Designing a Helical Minibinder Against a SnoaL-like Domain-Containing Protein

The target, a SnoaL-like domain-containing protein, offers a site with mixed chemistry. Greasy side chains lie beside a stretch rich in glycine and alanine, where there is little side chain to grip and much of what is on offer is backbone. An acidic residue and some polar loop and strand positions complete the surface. A binder must therefore cover hydrophobic patches, fit closely against small residues and satisfy exposed polar groups. Every structure and every effect described here is computed, by comparing predicted interfaces, and none is measured.

Target sequence: MTTTATPLSVVVDYVNAVAEGDLDTIVAAFAEDATWAYPGDLPLSRVWRGRDAIINDFLGGAGALFAPGGTPQVALVNAFASGEQVLAEWTSTGITVNGHQYDNRCAGIFTVRDGKIVSVREYADTQHVERTLFG

Starting binder sequence: DIKLRFLLRRAEMQRAIIKKKIKKLKKKMKKSGKPSPEDIEQLEFLEENKKEADKEIAKVEKKIKKAKKKKQ

The binder is a 72-residue minibinder that meets the target with two helices. On helix 1, Phe6 packs against target Leu23, Ile55 and Gly60, Arg9 forms a salt bridge with target Asp57, and Arg10, Met13, Gln14 and Ile17 run along the glycine- and alanine-rich stretch as far as Leu65. Ile18 and Lys21 reach target Val97 and Asn98. On helix 2, Gln42, Phe45, Asn49 and Glu52 cover target Val97 to Gly99 and Pro68. Each step below is compared with the parent sequence, meaning the best design so far.

The first step combines F6L, R10Y and I18V on helix 1 with F45Y on helix 2. The modelled interface deteriorates greatly, and the parent sequence stays. Phe6, Arg10, Ile18 and Phe45 all touch the target in the parent, but the variant has no dependable predicted placement, so its new contacts cannot be read. Trading the charged Arg10 for tyrosine is the most drastic chemical change, yet nothing here separates it from the other three.

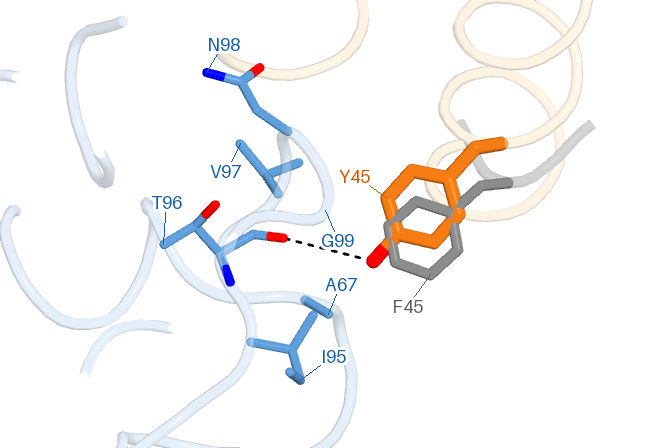
Binder mutation F45Y near target residues Ala67, Ile95, Thr96, Val97, Asn98 and Gly99, with the old side chain gray, the new one orange and the target blue. Dashes in these pictures mark polar contacts in a single prediction; the description keeps to bonds found in a majority of the models.

The next step is a single mutation on helix 1, Q14R. It is computed to be favorable, and Arg14 enters the parent sequence. Gln14 packs on target Ala64 and hydrogen-bonds to the backbone of Phe66. Arg14 keeps both contacts, adds hydrogen bonds to the backbone of Gly63 and Gly70, and packs on Ala67 and Pro68. The likely reason is that a longer side chain with more hydrogen-bonding groups suits a surface of exposed backbone.

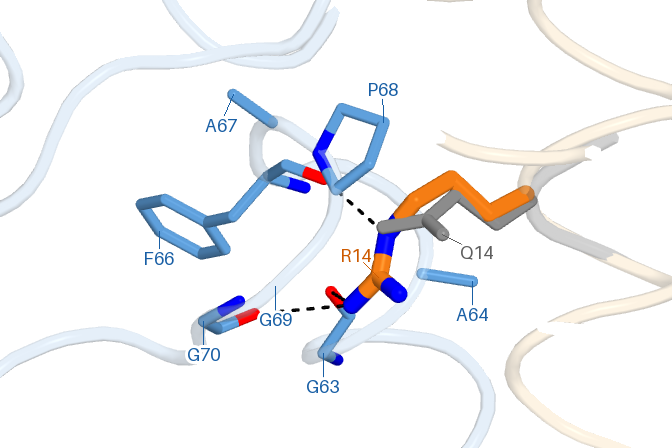
Binder mutation Q14R beside target residues Gly63, Ala64, Phe66, Ala67, Pro68, Gly69 and Gly70.

K21H, near the end of the helix 1 contact surface, is tried alone. It scores about level with the parent sequence, which is kept. Lys21 packs on target Val97 and Asn98; His21 gives up Val97 but hydrogen-bonds to Asn98 while still packing on it. One contact appears to pay for the other.

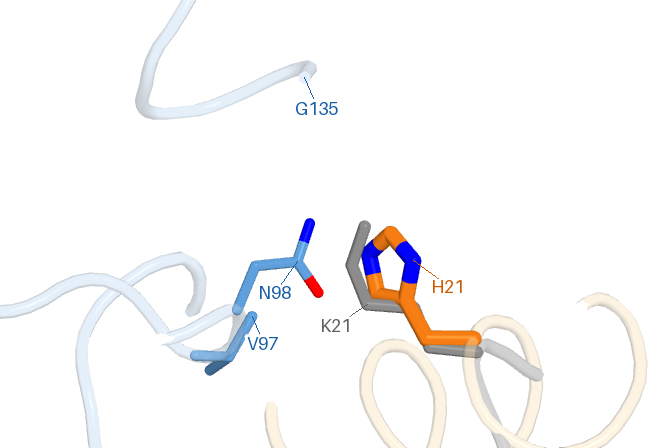
Binder mutation K21H beside target residues Val97, Asn98 and Gly135.

R14K, I18A and K21I on helix 1 are now joined by E52D on helix 2. The combination scores far below the parent sequence and is dropped. The variant's placement is too uncertain to show what replaces the old contacts. Ile18 had packed on target Pro68 and Val97, and alanine offers much less hydrophobic surface there, which may contribute; the share of each mutation is unknown.

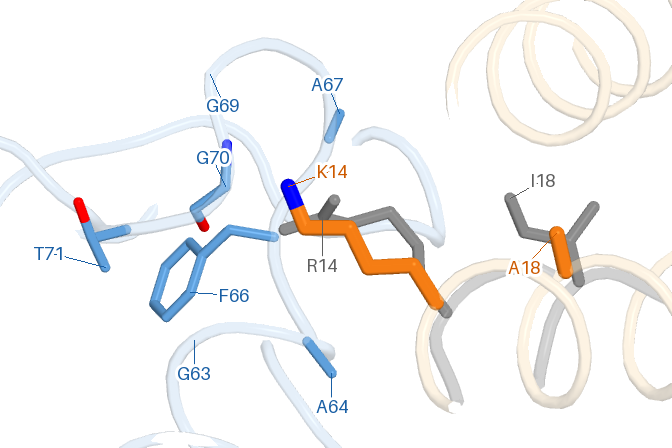
Binder mutations R14K and I18A near target residues Gly63, Ala64, Phe66, Ala67, Gly69, Gly70 and Thr71.

R10W changes one helix 1 residue. It is computed to be highly unfavorable, and Arg10 remains. In the parent, Arg10 packs on target Gly60, Gly63, Ala64 and Thr71. No reliable pose emerges for Trp10, but a bulky, uncharged ring system is probably a poor substitute for a flexible, charged chain against such small residues.

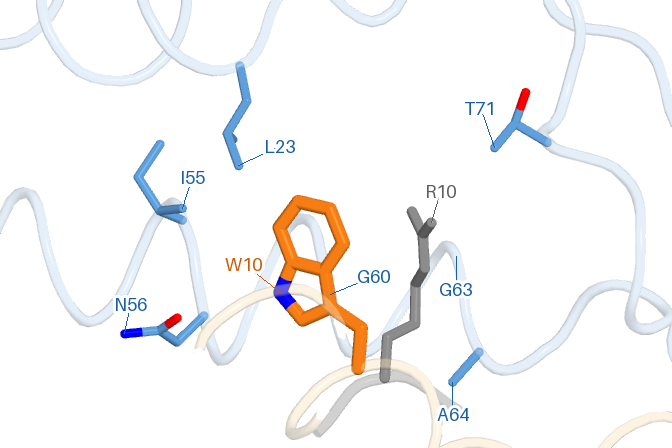
Binder mutation R10W near target residues Leu23, Ile55, Asn56, Gly60, Gly63, Ala64 and Thr71.

R14L and I18A on helix 1 are combined with F45L and L46A on helix 2. The modelled interface deteriorates sharply, so the parent sequence is unchanged. Leucine cannot make the side-chain hydrogen bonds that Arg14 makes to the backbone of target Gly63, Phe66 and Gly70, a plausible part of the loss. The other three mutations all remove hydrophobic bulk, and the uncertain pose does not divide the blame.

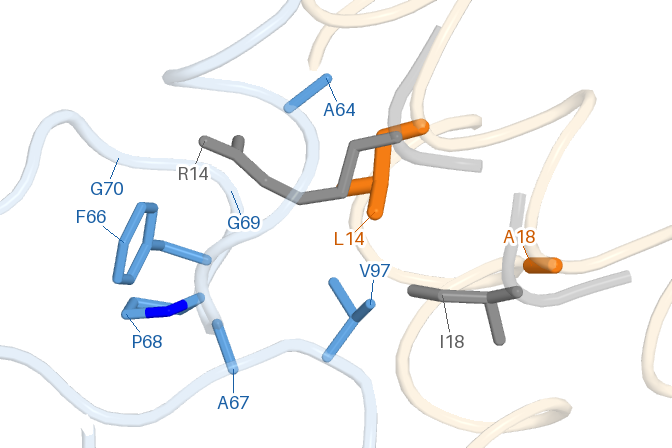
Binder mutations R14L and I18A near target residues Ala64, Phe66, Ala67, Pro68, Gly69, Gly70 and Val97.

F6G on helix 1 is tried with Q42R, E52F and E56R on helix 2. This set scores far below the parent sequence and goes no further. Glycine has no side chain to replace Phe6 against target Leu23, Ile55 and Gly60, which probably hurts. Gln42 and Glu52 also had contacts, with Asn98 and Pro68, and no trustworthy placement shows how their replacements fare.

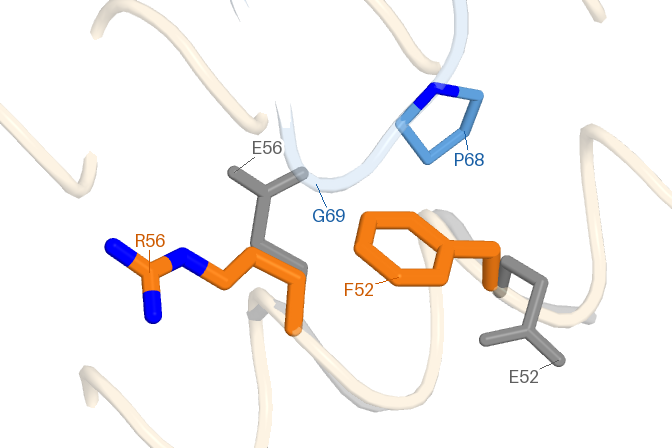
Binder mutations E52F and E56R, laid onto the earlier design's pose, near target residues Pro68 and Gly69.

The following step takes R14N, I18M and K21Q on helix 1 and F45I on helix 2. It is computed to be unfavorable, and the parent sequence holds. Asn14 bonds to the backbone of target Ala64 and Phe66 but loses Ala67 and Pro68, as expected of a shorter side chain. Met18 keeps the contacts of Ile18, Gln21 bonds to Asn98, and Ile45 only grazes the strand where Phe45 had packed. Either position 14 or position 45 could account for the decline.

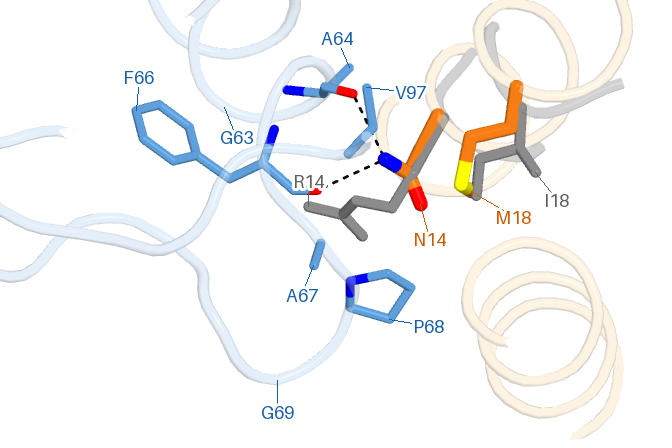
Binder mutations R14N and I18M near target residues Gly63, Ala64, Phe66, Ala67, Pro68, Gly69 and Val97.

R14Y on helix 1 is combined with N49W, E52W and E56S on helix 2. The result is a large deterioration of the modelled interface, and none of the four is kept. Three polar or charged side chains become large aromatics, which may not fit the places where Arg14 and Asn49 bond to target backbone. The pose is too unsettled to test that idea.

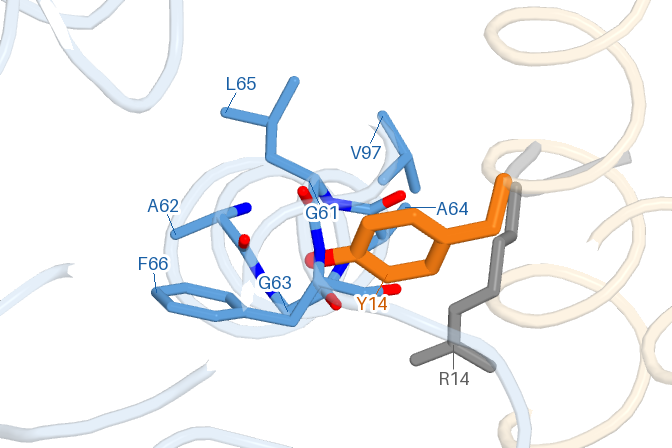
Binder mutation R14Y, laid onto the earlier design's pose, near target residues Gly61, Ala62, Gly63, Ala64, Leu65, Phe66 and Val97.

M13L, R14Q and I17S on helix 1 are tested with E52K on helix 2. Together they score far below the parent sequence, which stays in place. Gln14 keeps its bond to the backbone of target Phe66 but not those to Gly63 and Gly70. Leu13 touches Gly60 and Gly61 only lightly, and Ser17 loses the packing of Ile17 on Ala64 and Leu65. Lys52 still packs on Pro68, so the visible losses lie on helix 1.

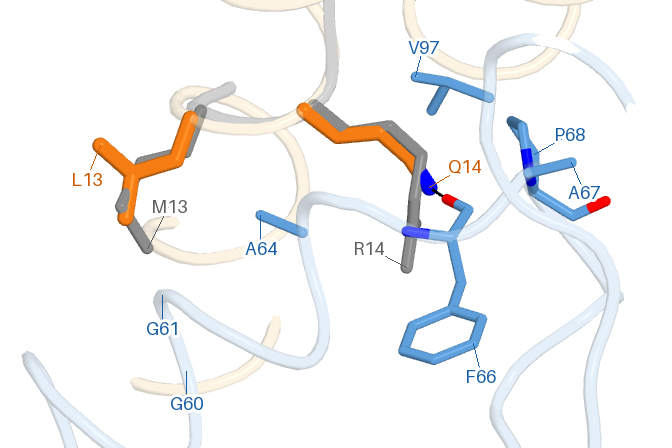
Binder mutations R14Q and M13L near target residues Gly60, Gly61, Ala64, Phe66, Ala67, Pro68 and Val97.

F6W and R14S on helix 1 come with L46F and A53S on helix 2. The set is computed to be highly unfavorable and is set aside. Trp6 keeps the packing of Phe6 and even bonds to the backbone of target Ile55. Ser14, however, reaches only Ala64, probably because it is so short, and Asn49 loses its bond to the backbone of Val97. The remaining changes make little visible difference.

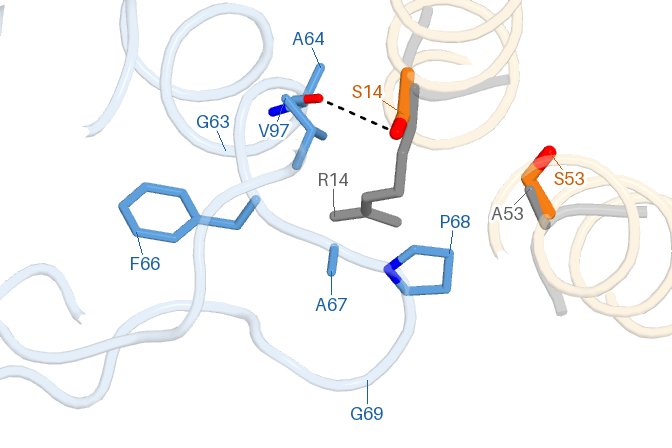
Binder mutations R14S and A53S near target residues Gly63, Ala64, Phe66, Ala67, Pro68, Gly69 and Val97.

K3L on helix 1 is joined by F45Y, N49F and E52Y on helix 2. The modelled interface again deteriorates greatly, and the parent sequence is retained. Leu3 still packs on target Leu23 and Tyr52 on Pro68. Phe49 gains packing on Ala67 and Val97 but cannot make the side-chain bond of Asn49 to the backbone of Val97, a possible cause. Tyr45 keeps Gly99 and loses Asn98.

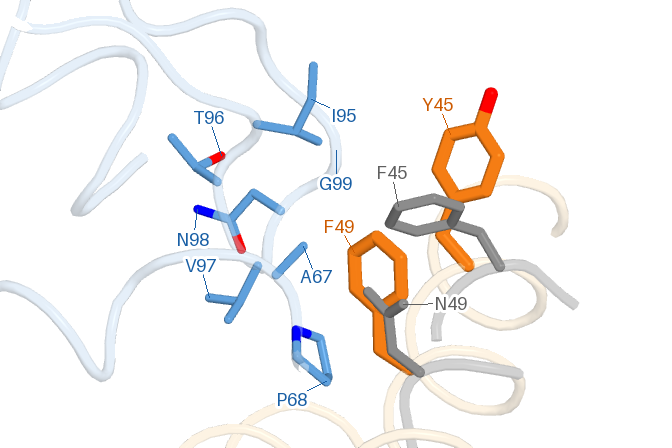
Binder mutations N49F and F45Y near target residues Ala67, Pro68, Ile95, Thr96, Val97, Asn98 and Gly99.

F6M stands alone on helix 1. It scores below the parent sequence, so Phe6 is kept. Met6 packs on target Val27 and Ile55 but leaves Leu23 and Gly60; neighboring Leu7 picks up Leu23. The flat aromatic ring seems to suit this patch better than a flexible chain.

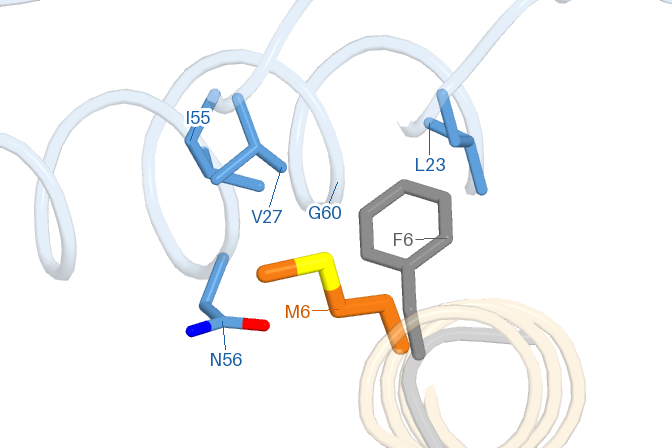
Binder mutation F6M near target residues Leu23, Val27, Ile55, Asn56 and Gly60.

R10Q and M13F on helix 1 are combined with N49D and E56P on helix 2. This scores far below the parent sequence and is not adopted. Proline is generally disfavored inside a helix, so E56P may disturb helix 2 itself. Arg10, Met13 and Asn49 all had target contacts too, and with no reliable pose the causes stay entangled.

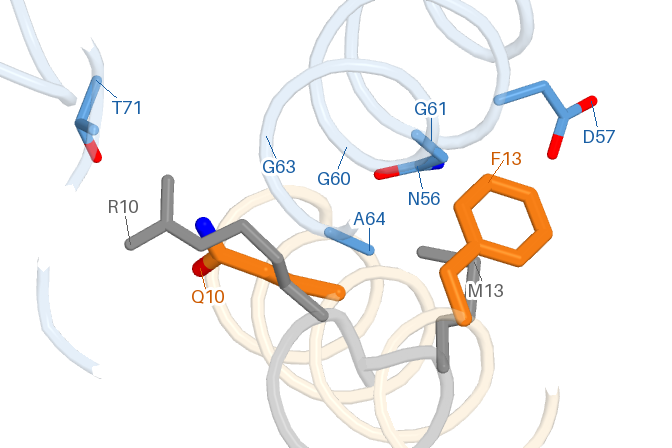
Binder mutations M13F and R10Q near target residues Asn56, Asp57, Gly60, Gly61, Gly63, Ala64 and Thr71.

I2M and K31A on helix 1 are tried with F45Y and A53T on helix 2. The modelled interface improves, and all four mutations join the parent sequence. Met2 packs on target Leu23, Asp24 and Val27, where Ile2 had no steady contact. Tyr45 retains the packing of Phe45 and adds Val97 and a hydrogen bond to the backbone of Thr96, which its hydroxyl group makes possible. Arg14 gives up Ala67 and its bond to Gly70 but gains Val97. Position 31 touches nothing and position 53 changes little, though the step cannot prove which mutation matters.

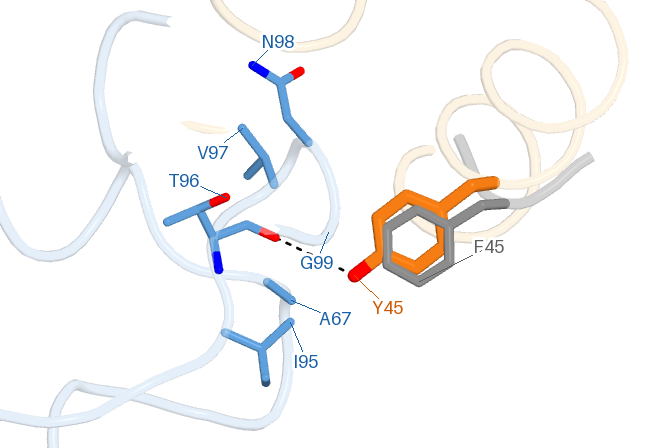
Binder mutation F45Y near target residues Ala67, Ile95, Thr96, Val97, Asn98 and Gly99.

A58V is a lone mutation on helix 2. It leaves the score essentially unchanged, and Ala58 stays. Neither side chain has a steady target contact, which fits the flat result.

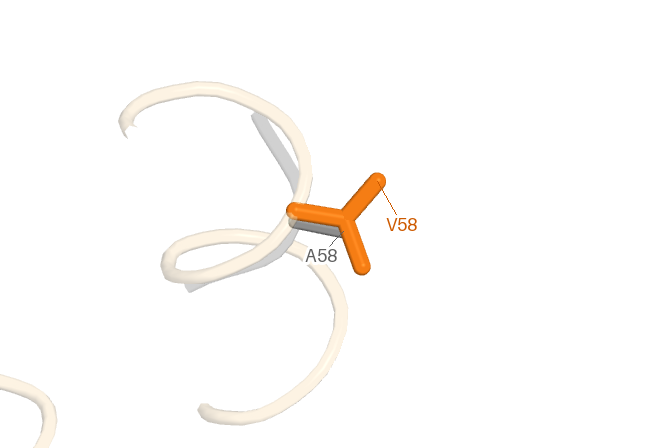
Binder mutation A58V, with no target residue close enough to be drawn.

I17N and K21H on helix 1 are combined with Q42H and K65A on helix 2. The combination is computed to be favorable and is carried forward. Asn17 exchanges the packing of Ile17 on target Ala64 and Leu65 for a hydrogen bond to the backbone of Ala64, a reasonable trade beside exposed backbone. His21 packs on Asn98, His42 bonds to the Asn98 side chain, and Arg14 regains Ala67. Position 65 has no steady contact, and the gain cannot be assigned to any one mutation.

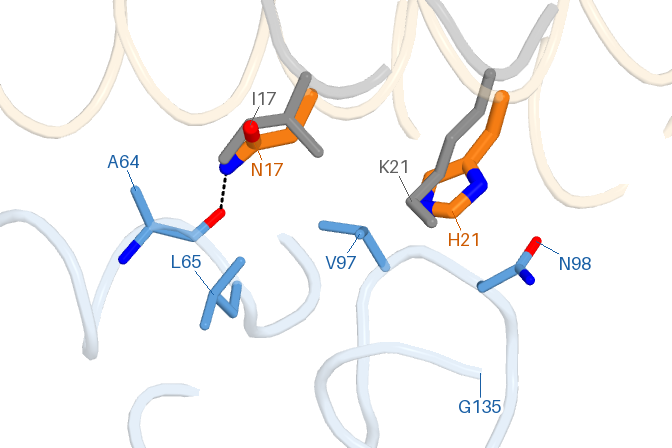
Binder mutations K21H and I17N near target residues Ala64, Leu65, Val97, Asn98 and Gly135.

This last variant is the best design overall, predicted to be far better than the starting one.

Final binder sequence: DMKLRFLLRRAEMRRANIKKHIKKLKKKMKASGKPSPEDIEHLEYLEENKKETDKEIAKVEKKIAKAKKKKQ

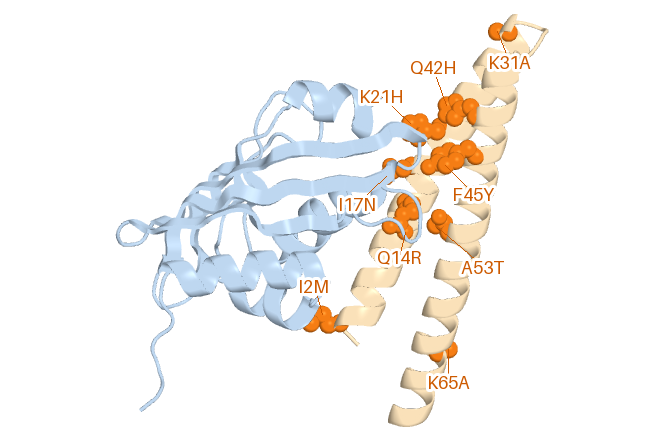
The whole final complex, with the target pale blue, the binder pale orange and the side chains that differ from the start shown as orange spheres.

What the predictions favor is a binder that matches each patch in kind. Position 6 needs an aromatic side chain, best supported as phenylalanine, against target Leu23, Ile55 and Gly60, and methionine at position 2 can extend that hydrophobic contact. Arg9 pairs with Asp57. Position 10 favors arginine over tryptophan along the small residues. Position 14 is the clearest lesson: arginine beats glutamine when tested alone, and the shorter or uncharged replacements appear only in sets that lose, as does lysine. On helix 2, Tyr45 can pack and also bond to the backbone of Thr96, although it appears in losing sets as well, so its benefit depends on company or remains unproven. Asn49 is worth keeping for its bond to the backbone of Val97, and small polar or ring-bearing residues at 17, 21 and 42 suit Ala64 and Asn98, with their separate shares unknown. It seems wise to avoid bulky aromatics in place of Arg10, to be wary of them at positions 14 and 49, and to expect little from changes that never touch the target.